Q: The target is a GGDEF domain-containing protein from Photobacterium.

Target sequence: MKKKWLKQRDFNLLIIDIDHFKKINDSYGHEVGDDVIRHVAQRINNSIRAKDVAVRWGGEEFIITFADMTSSQLHIKAKQICHSIASAPILNLSITVSIGGISATDIDFNDAYKAADKALYVSKNHGRNQYTIAEKPKK

Starting minibinder sequence: SGKRKVIFLEFPEKTPEHERYKMKAGGDILNEVDDYLEENPNATDDEIIDEIIKIAEEVADEYRKKYGPLKLSFMEDN

Predicted starting complex, target first:
């Protein structure tokens, strides 16, 4: 139990963050913001398989892991999620997400998360509504 | 597909320590699910979803005992 978060394994992980979420809350109130989160979660749920695990970290961030997926497939999935959320209004609002991810072997969860978080920062700095998958050599 | 649920983890207080505990709980859930999938390669979608819910509840219970009131909920279909 104590060593599970240190377990080295293959990770295909995405961090998804709702763009400009504070502005949504400031403009429309927290009830609307909460509804936006639920609709984003619904679109994420519709984009993943039964064996994919999606967790909301509180606030406006979601984390997803994908088993049995190549790096190319992770890129395709990240693009699909970005498009799914951007392509139709949520509560008559134009909502987008930024995504950071990693596909790596022999990595623990904390290191995978840190790499994906760095990639998320890149997506936000490059204009949001896009994804970045970390390109890291095996340790 | 309509039975999958997004897991919501939340501590009432938003401290840096609680952020770390959320990450550890999430990691434990992910590792336990991976172990299940490796051990049960022929599990049906319904069996996988039920097991993910069970694992999440068990991990959340463990963290509640150690670190305080961790809220676990699931996004429902509708």

A: None of these binders has been made or assayed; all structures and outcomes are predictions.

Q: What happens with Arg4 to Ala, Lys22 to Tyr and Met75 to Tyr in the binder?

A: Arg4 grazes target Asn45, Lys22 hydrogen-bonds to the backbone of target Trp57, and Met75 rests on target Ala41, Gln42 and Asn45. The design scores level with the start, which remains the parent. Ala4 has no lasting contact, Tyr22 lies against target Trp57 and Gly58, and Tyr75 keeps Gln42 and Asn45, so the rings may roughly replace what is lost.

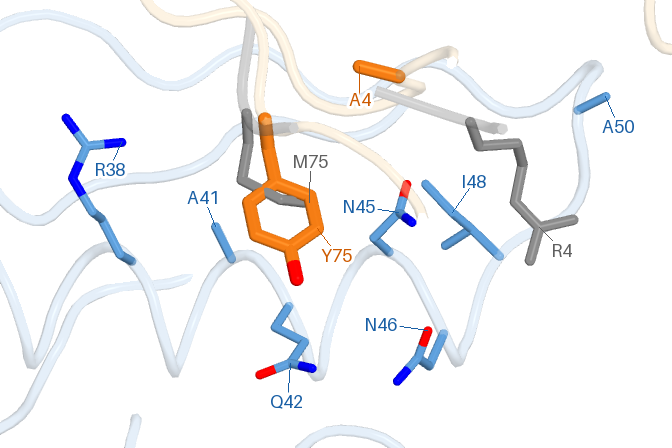
Met75 to Tyr and Arg4 to Ala near target Gln42 and Asn45, with old side chains gray, new ones orange and target residues blue. Only one of the repeated predictions is pictured each time, with dashes for its possible hydrogen bonds; only those that persist from model to model count as bonds in the text.

Q: And Lys22 to Glu alone?

A: Lys22, in the first helix, leans on target Trp57 besides bonding to its backbone. This is a better predicted binder and becomes the parent. Glu22 bonds to the backbone of target Gly58 instead. A carboxylate can accept a hydrogen bond from a backbone amide, which may help, though contacts shift elsewhere too.

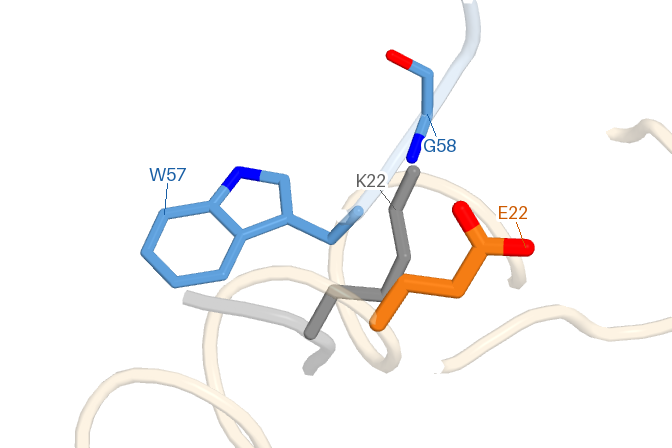
Lys22 to Glu beside target Trp57 and Gly58.

Q: What about Lys5 to Gln, Val6 to Tyr and Ile7 to Leu?

A: In the first strand, Lys5 touches target Asn45 and Ile48 through Ala50, Val6 sits against target Asn45, Ala54 and Phe62, and Ile7 pairs with the backbone of target Ala54 and Arg56. By the model, this design is far less likely to bind. It cannot be placed reliably on the target. Tyrosine may be too bulky for the valine's site, but no substitution is isolated.

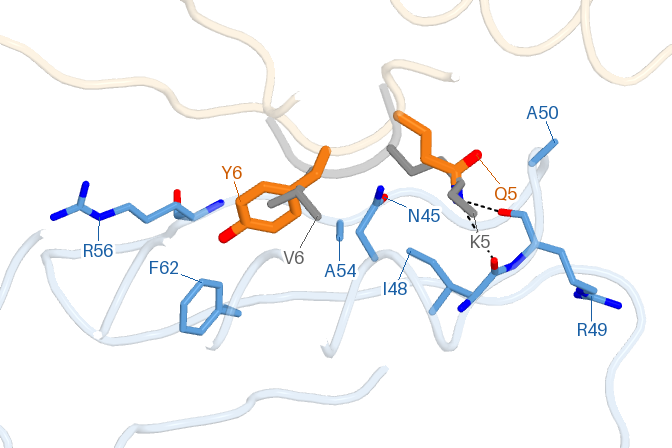
Lys5 to Gln and Val6 to Tyr with target Asn45, Ala54 and Phe62.

Q: How do Glu22 to Ser and Glu32 to Phe fare?

A: Glu22 bonds to target Gly58, and Glu32 forms a salt bridge with target Lys4. The design scores about the same, so the parent stays. Ser22 touches target Trp57, and Phe32 lies against target Met1 and Lys4. New packing may offset the lost polar interactions.

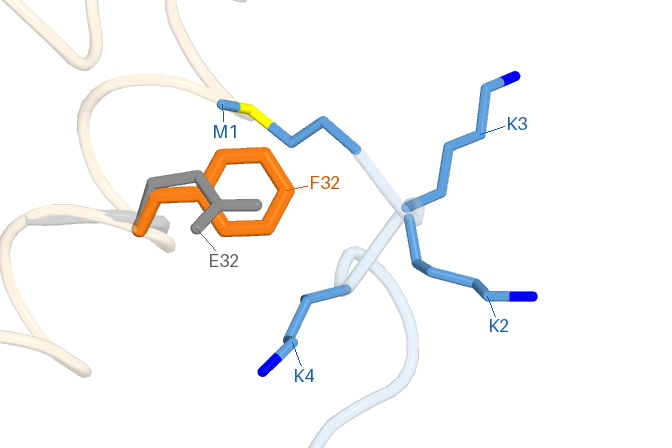
Glu32 to Phe near target Met1 and Lys4.

Q: What of Val6 to Met, Glu22 to Lys and Thr44 to Ser?

A: Val6 meets target Asn45, Ala54 and Phe62, Glu22 meets target Gly58, and Thr44, in a loop, has no stable partner. The design ties with the parent and is not kept. Met6 reaches further, to target Ala41 and Ile44 among others, while Lys22 returns to the Trp57 backbone. Methionine's wider packing may compensate for giving up the glutamate.

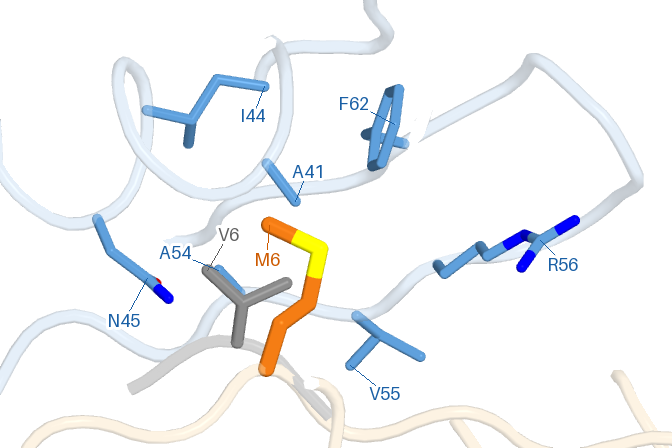
Val6 to Met among target Ala41, Ile44, Ala54 and Phe62.

Q: And Val6 to Met with Phe8 to Leu and Asp28 to Pro?

A: Val6 occupies that same site, Phe8 covers target Ala41 and Arg56, and Asp28 hydrogen-bonds to target Trp5. This scores far below the parent. Met6 still fits, Leu8 keeps only Arg56, and Pro28 touches target Met1 and Trp5. Since Met6 is tolerated in the previous design, the likelier causes are the missing aromatic ring or proline disturbing the first helix.

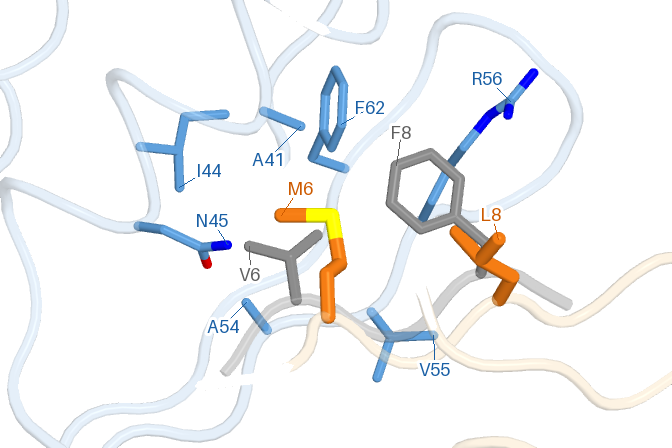
Val6 to Met and Phe8 to Leu near target Ala41, Arg56 and Phe62.

Q: What do Lys24 to Met and Leu30 to Ile do?

A: Lys24 brushes target Trp5, while Leu30 sits on a largely hydrophobic patch: target Val53, Val55, Trp57, Ile63, Thr65 and Phe109. The result is a far better predicted binder and the new parent. Met24 still only brushes Trp5, and Ile30 keeps Val53, Thr65 and Phe109. Binder Asn31 gains a hydrogen bond to target Arg9, and binder Phe8 reaches target Ile37. Isoleucine's shape may seat the helix better, but neither substitution can be credited alone.

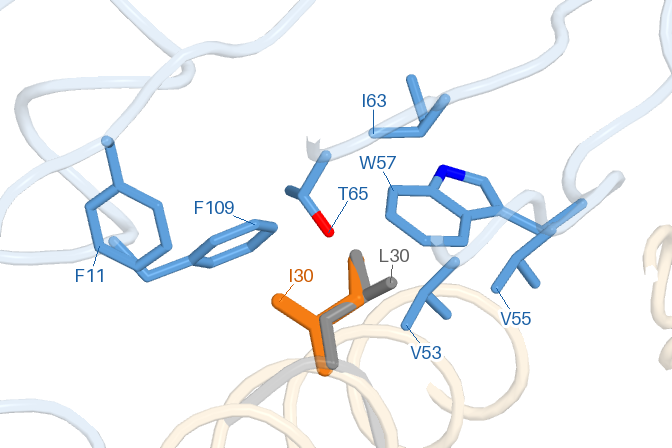
Leu30 to Ile against target Val53, Thr65 and Phe109.

Q: How about Lys5 to Phe, Gly26 to Leu and Ile30 to Leu?

A: Lys5 hydrogen-bonds to target Asn45 and Ile48, Gly26 skims target Val55 and Trp57, and Ile30 sits on the hydrophobic patch. The design scores below the parent. Phe5 makes only faint contact, Leu26 presses on target Val55, Ile63 and Phe109, and Leu30 keeps isoleucine's partners. Binder Phe8 loses target Ile37 and Ala41, so the added bulk may displace the strand; reverting position 30 may also cost something.

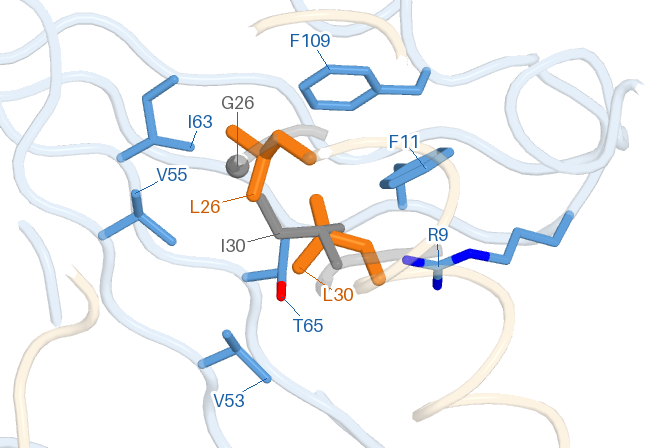
Ile30 to Leu and Gly26 to Leu near target Val53, Val55 and Phe109.

Q: And Lys5 to Ala by itself?

A: Besides its hydrogen bonds, Lys5 lies along target Asn45, Ile48 and Arg49. The model finds this about as likely to bind, and the parent stands. Ala5 retains the backbone hydrogen bond to Asn45, suggesting that the lysine side chain is dispensable.

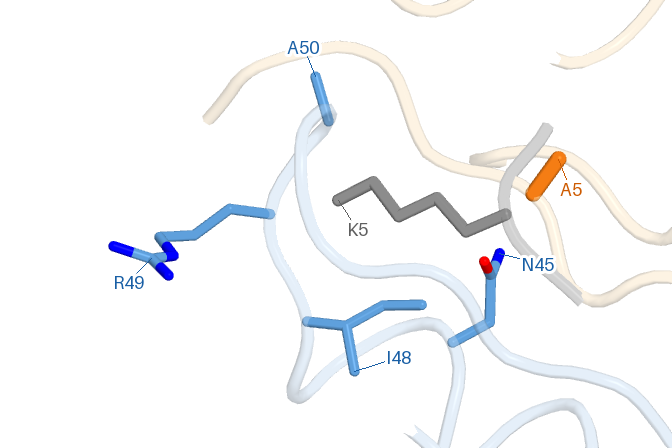
Lys5 to Ala beside target Asn45, Ile48 and Arg49.

Q: What follows from Ile49 to Trp and Glu62 to Leu?

A: In the second helix, Ile49 rests on target Ala50 and Glu62 pairs with target Lys2. This is a poorer predicted binder. Trp49 hardly reaches Ala50, and Leu62 holds no contact. Either an ill-fitting ring or the lost salt bridge could be responsible.

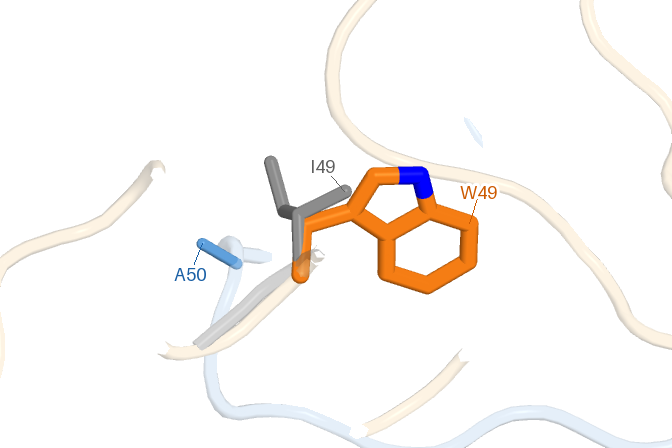
Ile49 to Trp beside target Ala50.

Q: What about Leu9 to Arg?

A: Leu9 lies against target Val55 and pairs backbones with target Arg56. The design falls far below the parent. Arg9 only grazes target Val55, Arg56 and Trp57, and its backbone pairing is gone. A positive charge probably suits neither the nonpolar valine nor the neighboring arginine.

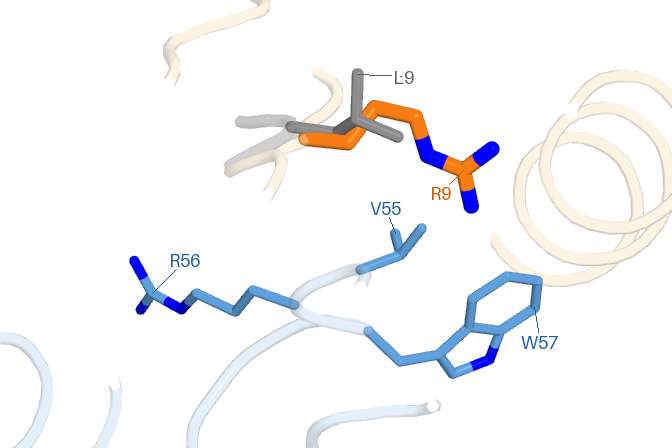
Leu9 to Arg near target Val55, Arg56 and Trp57.

Q: And Ile29 to Met?

A: Ile29 makes only glancing contact with target Val53. By the model, the design is less likely to bind. Met29 has no persistent partner, and the contacts offer little explanation; isoleucine may support the binder's own fold.

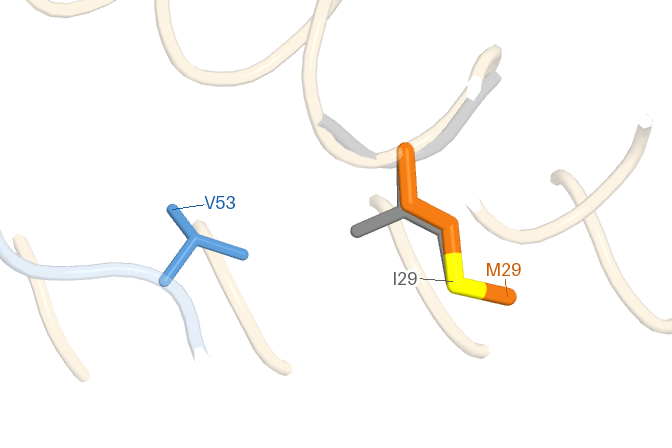
Ile29 to Met near target Val53.

Q: How do Phe8 to Tyr, Gly27 to Ala and Asp34 to Tyr fare?

A: Phe8 touches target Ile37, Ala41 and Arg56, Gly27 skims target Trp5, Trp57 and Phe109, and Asp34 forms a salt bridge with target Arg9. This scores on a par with the parent, which stays. Tyr8 keeps only Arg56, Ala27 settles against Trp5 and Phe109, and Tyr34 spreads over target Arg9, Phe11, Thr65 and Ala67. The added packing may balance the losses.

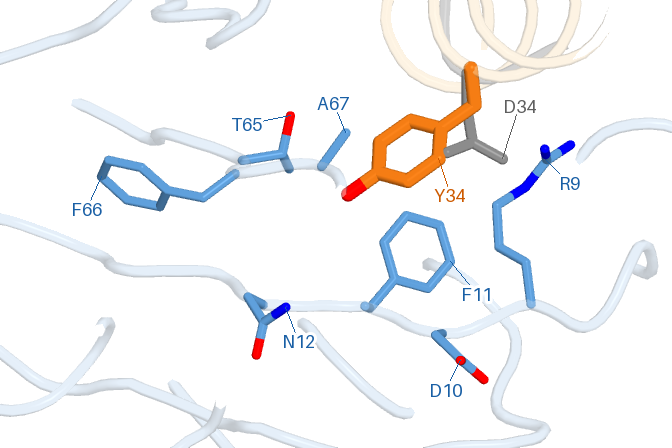
Asp34 to Tyr with target Arg9, Phe11, Thr65 and Ala67.

Q: What of Ile7 to Arg, Asp35 to Glu and Ile52 to Asn?

A: Ile7's side chain covers target Val55, Asp35 forms salt bridges with target Lys4, Lys7 and Arg9, and Ile52 brushes target Ala50, Asp52 and Val53. The design is a far poorer predicted binder. Arg7 keeps the backbone pairing but leaves Val55, Glu35 bridges only to Lys4, and Asn52 stays marginal. Lost hydrophobic cover and lost charge pairing could both contribute.

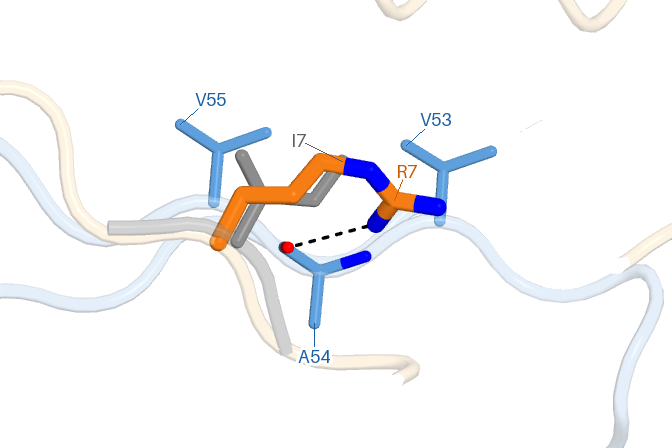
Ile7 to Arg along target Val53, Ala54 and Val55.

Q: And Asp35 to Met alone?

A: Asp35 faces that positive cluster of target Lys4, Lys7 and Arg9. The design scores below the parent. Met35 finds no stable contact, which suggests that negative charge matters here.

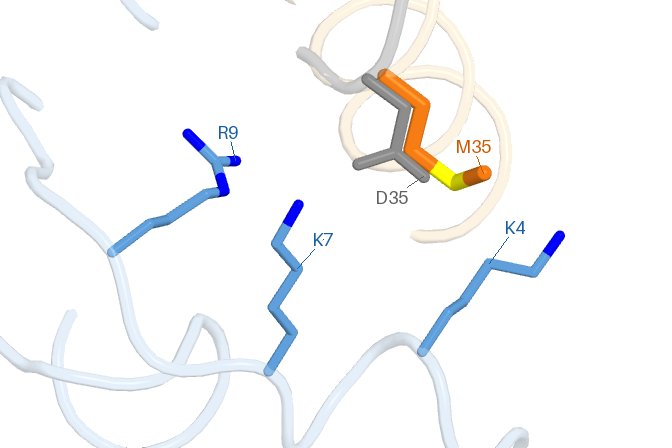
Asp35 to Met near target Lys4, Lys7 and Arg9.

Q: What happens with Val6 to Leu, Phe8 to Met and Val33 to Leu?

A: Val6 contacts target Ala41, Asn45, Ala54 and Phe62, Phe8 spans target Ile37, Ala41 and Arg56, and Val33 meets target Val53. The model rates this far less likely to bind. Leu6 loses Asn45, Met8 keeps only Arg56, and Leu33 stays on Val53. The tolerated Tyr8 loses the same partners as Met8, so the ring itself may matter, although the larger leucines could also crowd the interface.

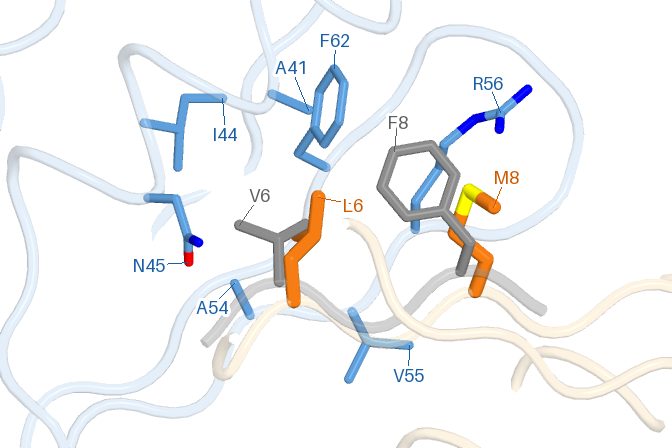
Val6 to Leu and Phe8 to Met near target Ala41, Arg56 and Phe62.

Q: How about Lys5 to Val, Ile49 to Val and Asp77 to Ala?

A: Lys5 runs along target Asn45, Ile48 and Arg49, Ile49 rests on target Ala50, and Asp77, in the second strand, has no regular partner. This scores above the parent and replaces it. Val5 and Ala77 touch the target only lightly, and Val49 keeps Ala50. Binder Arg4 now hydrogen-bonds to target Asn46 and the Asn45 backbone. That rearrangement may explain the gain, but it cannot be traced to one substitution.

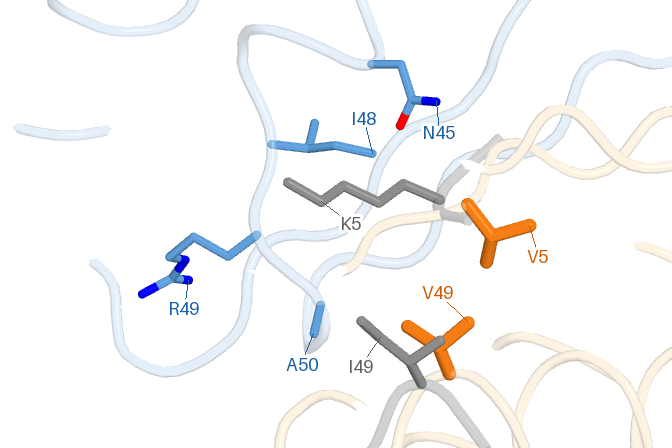
Lys5 to Val and Ile49 to Val near target Asn45, Ile48 and Ala50.

Q: Which design is best overall?

A: That one, which scores far above the start and has a confidently predicted interface. It carries Lys5 to Val, Lys22 to Glu, Lys24 to Met, Leu30 to Ile, Ile49 to Val and Asp77 to Ala.

Final sequence: SGKRVVIFLEFPEKTPEHERYEMMAGGDIINEVDDYLEENPNATDDEIVDEIIKIAEEVADEYRKKYGPLKLSFMEAN

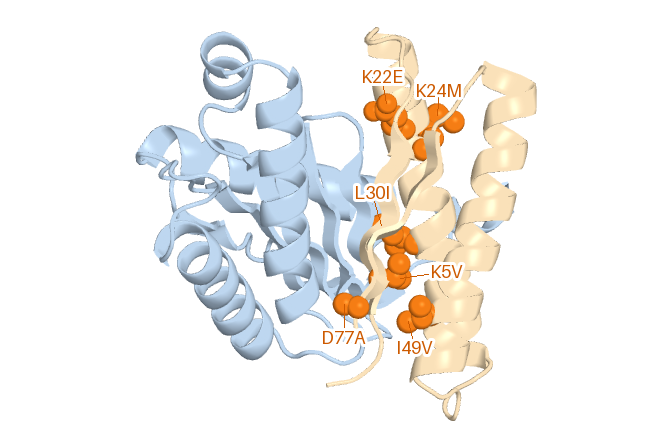
The final complex, with the target pale blue, the binder pale orange and side chains that differ from the start as orange spheres.

Q: What does this target want from a binder?

A: The predictions favor a strand that pairs with the backbone of target Ala54 and Arg56 and presents nonpolar side chains: valine or perhaps methionine at binder position 6, Ile7 and Leu9 over target Val55, and an aromatic ring at position 8.

In the binder's first helix, they favor Ile30 on the hydrophobic patch around target Val53 and Phe109, though its gain comes together with Met24. They also favor keeping Ile29, placing Asp35 against target Lys4, Lys7 and Arg9 and, less firmly, Glu22 beside target Gly58. In the second helix, a modest aliphatic residue at position 49 suits target Ala50. Binder position 5 needs no long side chain.

The clearest things to avoid, by the model, are arginine at binder position 9 and methionine at 29 or 35. Combined substitutions also cast doubt on tyrosine at 6, arginine at 7, a nonaromatic residue at 8, proline at 28 and tryptophan at 49.